Shaping a minibinder for the thiol-disulfide oxidoreductase YkuV

The starting design is a 65-residue, three-helix minibinder modelled against YkuV, a bacterial thiol-disulfide oxidoreductase.

Target sequence: MALKMDAPLPSLSGVDDWLNGPEVKDEDLKGHPVLIHFWALSCGACKESLPDLNRWVDEYGSKGLKIISVHMPRQESDTNIPAVVECAKEWEMKQPCAIDNWHTITDRFENQYVPALYVFDSEHKMRHRQAGEKAVKMTEPVVQRLLGLTTAKEV

Starting design: SPDEEDDAREGGSSPEAKREIRRQMRELLRFVRGLLQRLPPNRANARRIARLQRMYRRLQRRLGL

Binder helix 1 runs beside the target strand from R129 to A131. Helix 2 stretches from target Y113 across the loop around R74 to W102, and helix 3 passes over target D107 toward Q112. All structures and binding changes here are computed, not measured, with each outcome reflecting how a structure prediction rates the interface. Each mutant is built on and compared with the parent, the best design so far.

Problem: How does a mutant with R9Q in helix 1 and Q24M in helix 2 fare?

Solution: It comes out far behind in the prediction. In the parent, R9 hydrogen-bonds through its backbone to target Q130 and A131, while Q24 bonds to target R74 and the V114 backbone. The mutant cannot be placed reliably. Methionine's lack of a polar amide may be responsible, but the substitutions are not tested separately.

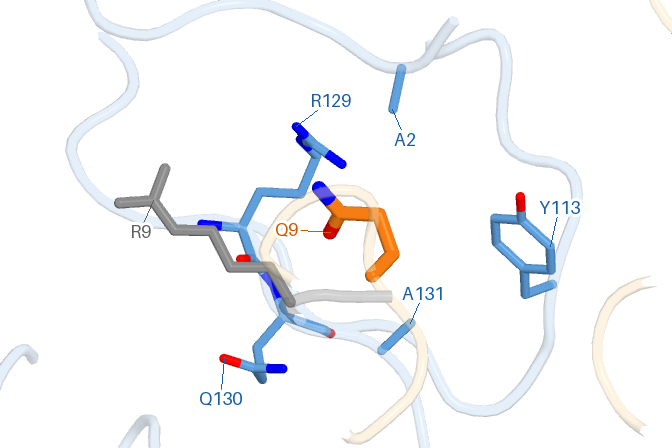
R9Q laid onto the parent's pose near target R129, Q130 and A131, with the old side chain gray, the new one orange and target residues blue. Dashes in these pictures mark polar contacts in a single prediction; only those that persist from model to model count as bonds in the text.

Problem: What follows from F31K in helix 2?

Solution: The prediction puts it far behind. The F31 ring rests against target P73 through E76, T79 and H103, whereas the lysine mutant finds no dependable position. A flexible, charged chain probably cannot replace that broad nonpolar face.

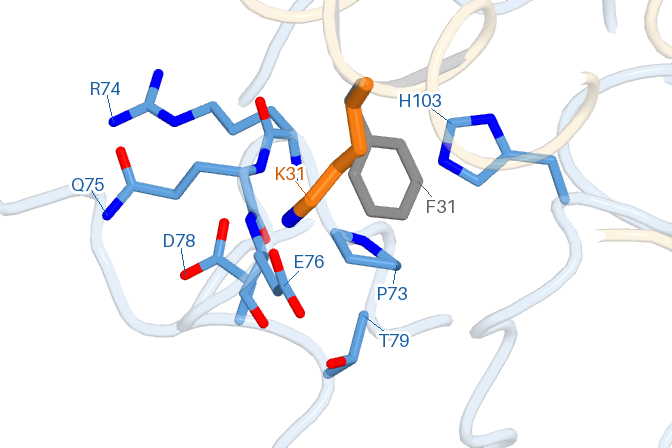
F31K laid onto the parent's pose, among target P73, R74, E76, T79 and H103.

Problem: Where does D6E, in helix 1, leave the design?

Solution: About level, so the parent stays. D6 only grazes target R129, and the longer glutamate finds no lasting partner.

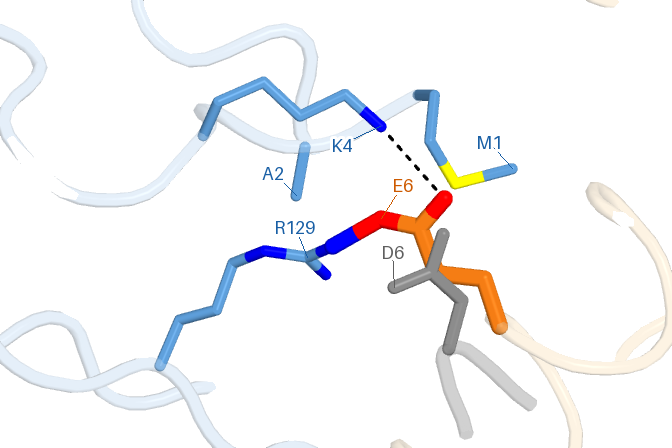
D6E near target M1, A2, K4 and R129.

Problem: What about R23E in helix 2 with R54A in helix 3?

Solution: This mutant comes out behind. R23E removes a positive charge near target R74 but forms no steady contact, and R54A gives up a salt bridge to target D107. The lost bridge may outweigh any relief from repulsion, though packing on target H103 also fades and neither substitution is isolated.

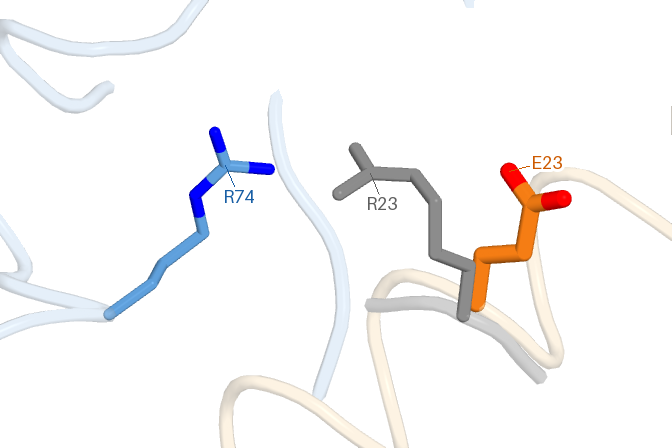
R23E beside target R74.

Problem: How does R51Y in helix 3 compare?

Solution: It falls behind in the prediction. R51 lies against target T104 and D107, while tyrosine touches only D107, and binder R58 loses its salt bridge to that aspartate. A flexible, positive side chain seems to suit this acidic spot better than a ring.

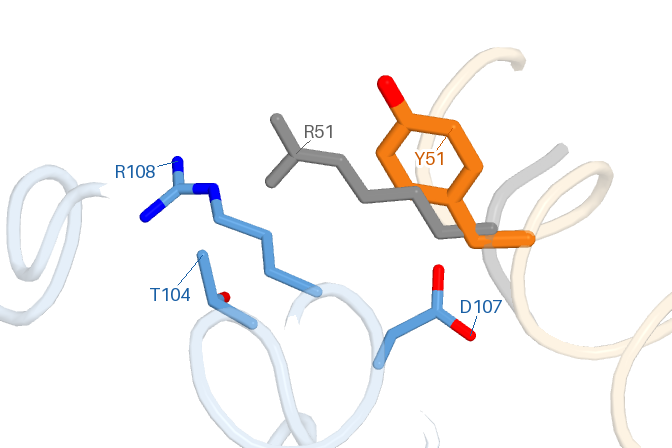
R51Y with target T104, D107 and R108.

Problem: What happens when helix 2 takes both Q24S and L28I?

Solution: The pair comes out behind. Serine touches target Y113 but loses glutamine's hydrogen bonds to target R74 and V114, probably because it is too short. I28 keeps most of leucine's contacts, missing target H103. That points toward position 24 without proving it.

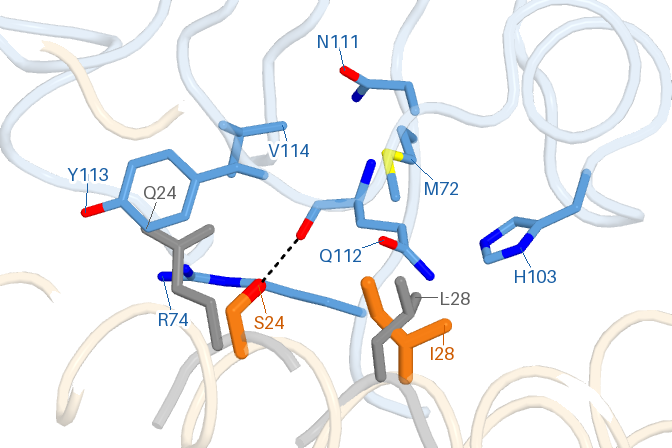
Q24S and L28I among target M72, R74, Q112, Y113 and V114.

Problem: What does G11Y in helix 1 do?

Solution: It comes out far ahead in the prediction and becomes the parent. Glycine offers a backbone hydrogen bond to target A131, whereas tyrosine lays its ring against target Y113, A131 and G132. Nearby, binder D7 gains a hydrogen bond to target Y113, and the binder's E10 backbone bonds to target Q130. The ring probably covers surface that glycine leaves bare and helps seat the helix.

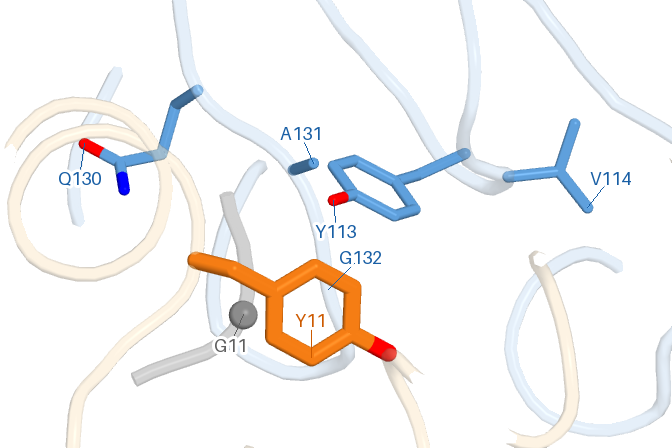
G11Y with target Y113, A131 and G132.

Problem: How does the design respond to R62I in helix 3?

Solution: It drops behind. R62 hydrogen-bonds to target Q112 and Y113, while isoleucine makes no lasting contact. Binder R58 picks up a bond to Q112 but loses its salt bridge to target E110. Reach and polarity both appear useful here.

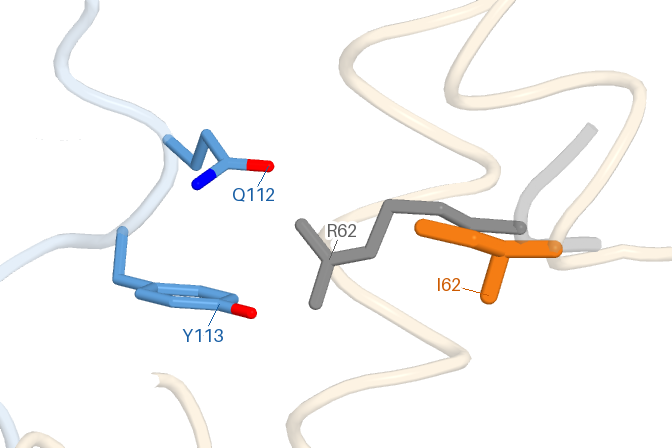
R62I near target Q112 and Y113.

Problem: And M55I, in the same helix?

Solution: The prediction places it ahead, and it is carried forward. In the parent, methionine leans on target E110 and Q112; isoleucine meets target H103 and D107 instead. Binder R51 also gains a hydrogen bond to the backbone of target W102. The compact, branched side chain may fit helix 3 more snugly against this patch.

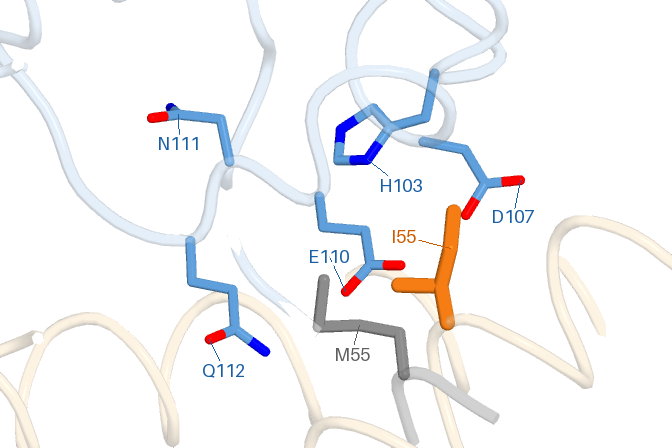
M55I among target H103, D107, E110 and Q112.

Problem: What comes of combining E10V in helix 1 with L28I in helix 2?

Solution: This mutant comes out ahead, and both substitutions join the parent. Valine keeps the backbone hydrogen bonds to target Q130 and A131 and nestles along R129 to A131. Glutamate's salt bridge to target R129 goes, but binder D6 takes it over. I28 still touches target R74 and Q112 while losing M72. Broader packing on the strand is a plausible cause, though valine is never tested alone.

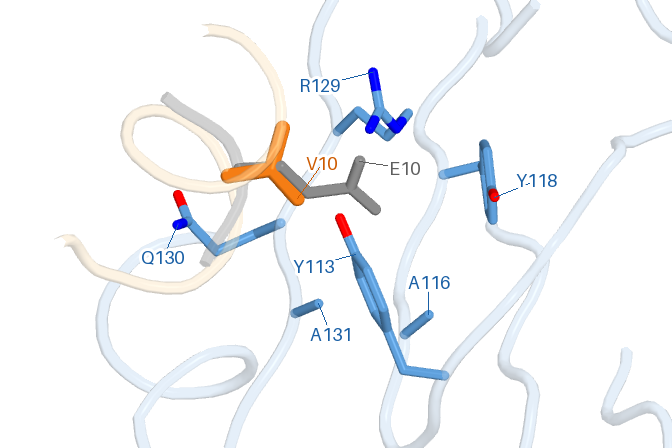
E10V beside target R129, Q130 and A131.

Problem: Where do R9K in helix 1 and E27F in helix 2 land?

Solution: Roughly even with the parent, and neither is kept. Either residue at position 9 merely brushes target Q130. F27 stays against target R74 without glutamate's salt bridge, so that bridge may be dispensable, or the ring may compensate.

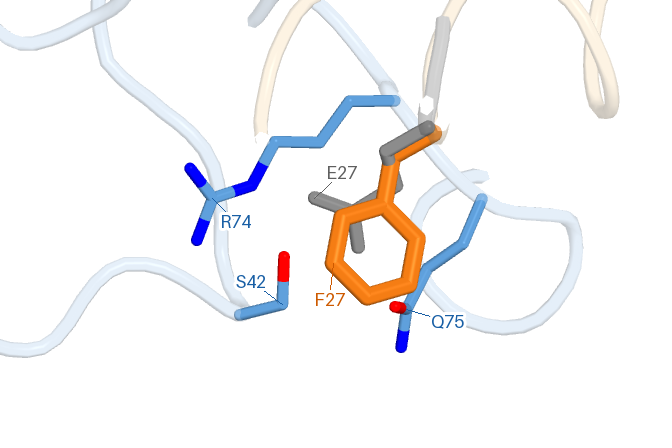
E27F with target S42, R74 and Q75.

Problem: What is the effect of Y11F in helix 1?

Solution: The prediction is essentially unchanged, and tyrosine stays. Phenylalanine covers the same target residues, Y113, A131 and G132, suggesting that the ring matters more than the hydroxyl.

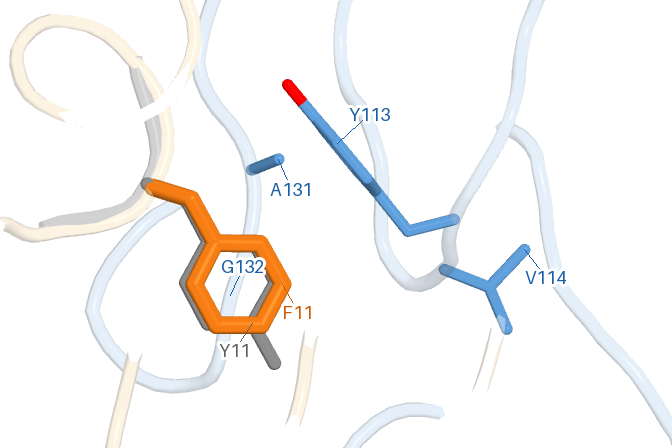
Y11F with target Y113, A131 and G132.

Problem: How do M25R in helix 2 and L52F in helix 3 fare together?

Solution: They come out level and are not adopted. Position 25 trades packing against target Q112 and Y113 for a hydrogen bond to Q112, while binder R62 loses its own bond there. F52 keeps leucine's contact with target W102 and adds H103. Gains and losses may cancel.

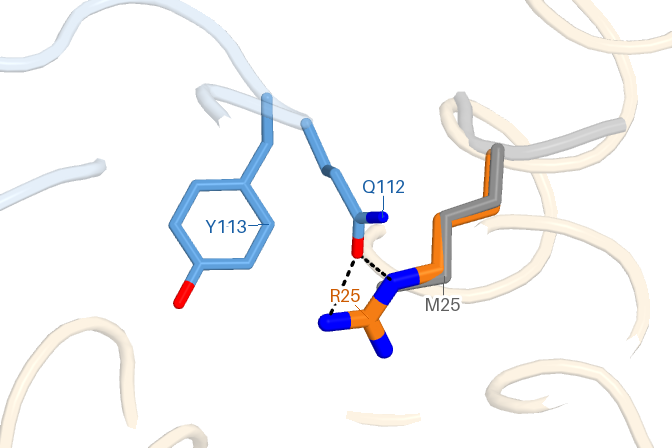
M25R beside target Q112 and Y113.

Problem: What does F31D bring to helix 2?

Solution: The mutant lands far behind in the prediction. The ring's contacts with target P73 through E76, T79 and H103 give way to no trustworthy arrangement at all. As with lysine, losing a large nonpolar surface is the likely cost, and aspartate may also repel target E76.

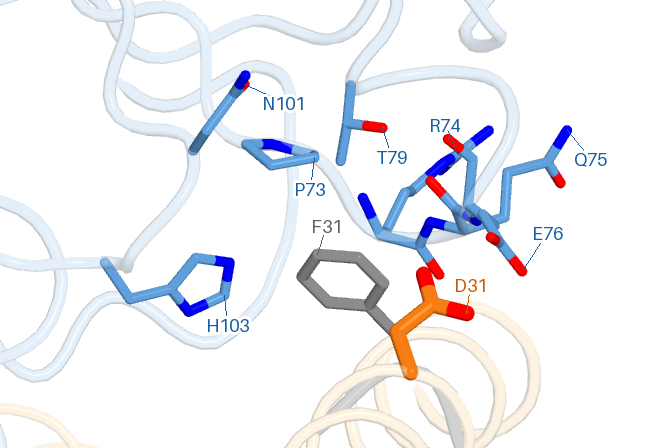
F31D laid onto the parent's pose, among target P73, R74, E76, T79 and H103.

Problem: How does V10I in helix 1 with L35R in helix 2 compare?

Solution: It is about even, so the parent stands. I10 keeps valine's contacts and adds target Y113. R35 retains leucine's contact with target W102, forms a salt bridge to E76, and hydrogen-bonds to T79 and the N101 backbone. Binder D6 loses its bridge to target R129, but the contacts do not fully explain why the additions bring no gain.

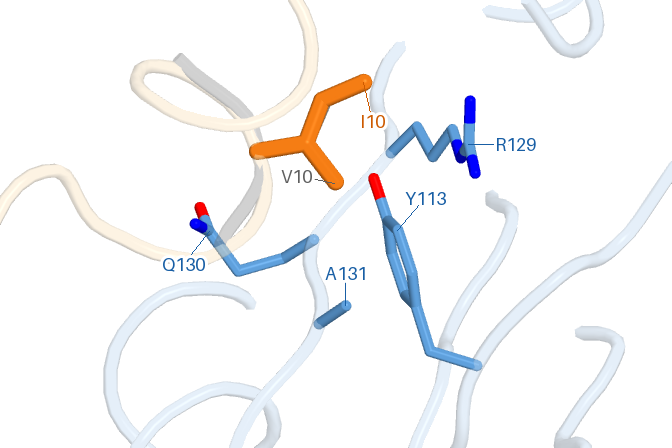
V10I with target Y113, R129, Q130 and A131.

Problem: What results from I28K in helix 2?

Solution: It comes out behind. Isoleucine sits against target R74 and Q112; lysine instead bonds to the backbone of target N111. Binder Q24 loses its bond to R74, and binder M25 comes away from target Q112 and Y113. A positive charge so near R74 may unsettle this stretch.

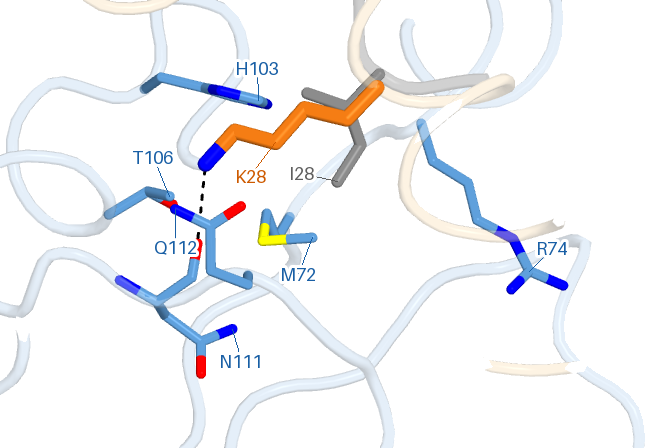
I28K among target M72, R74, N111 and Q112.

Problem: What about L35N in helix 2 with R51Y in helix 3?

Solution: The prediction leaves this pair behind the parent. Asparagine, like leucine, touches target W102. Tyrosine stays against target T104 and D107 but lacks arginine's hydrogen bond to the W102 backbone. Since R51Y alone also trails its parent, it may account for the result, leaving the effect of L35N uncertain.

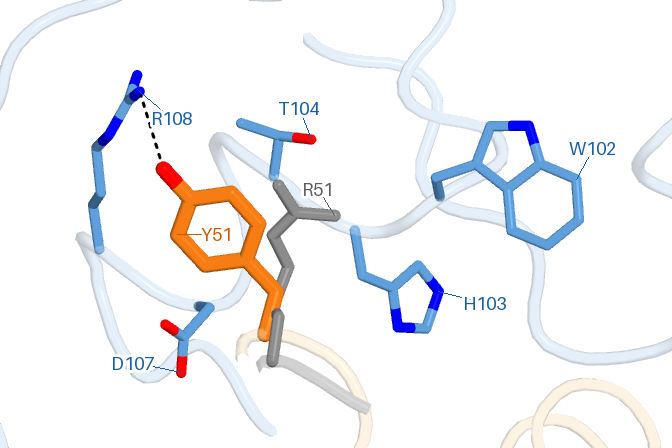
R51Y with target W102, T104 and D107.

The best design overall carries E10V, G11Y, L28I and M55I. It comes out far ahead of the start in the prediction, with a confidently modelled interface.

Final design: SPDEEDDARVYGSSPEAKREIRRQMREILRFVRGLLQRLPPNRANARRIARLQRIYRRLQRRLGL

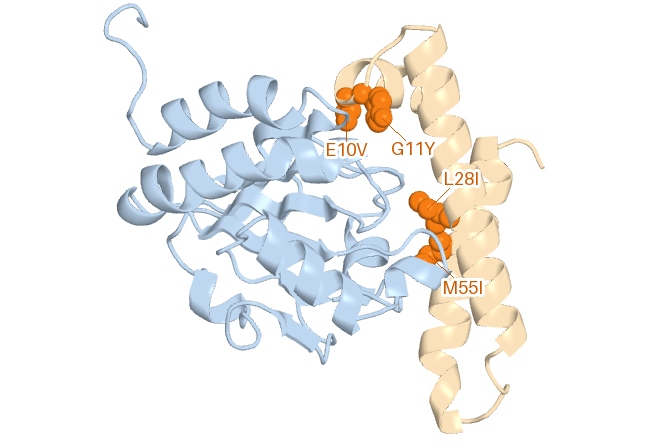
The whole final complex, with the target pale blue, the binder pale orange and the side chains of E10V, G11Y, L28I and M55I as orange spheres.

Against YkuV, the predictions favor aromatic anchors at binder positions 11 and 31. Tyrosine or phenylalanine at 11 covers target Y113, A131 and G132, while F31 lies between the target's P73 to T79 stretch and H103. Branched nonpolar side chains fill in around them: valine or isoleucine at 10 along the target strand, leucine or isoleucine at 28 beside target R74 and Q112, and isoleucine at 55 against target H103 and D107.

Around this core, the predictions favor long polar side chains, with R51 near target W102 and D107, and R62 reaching target Q112. Binder Q24 and R54 also look worth keeping, though that evidence comes only from paired substitutions. The changes to avoid are a charge at 31 above all, then lysine at 28, tyrosine at 51 and isoleucine at 62. Extra polar contacts, such as those of arginine at 35, do not necessarily improve predicted binding.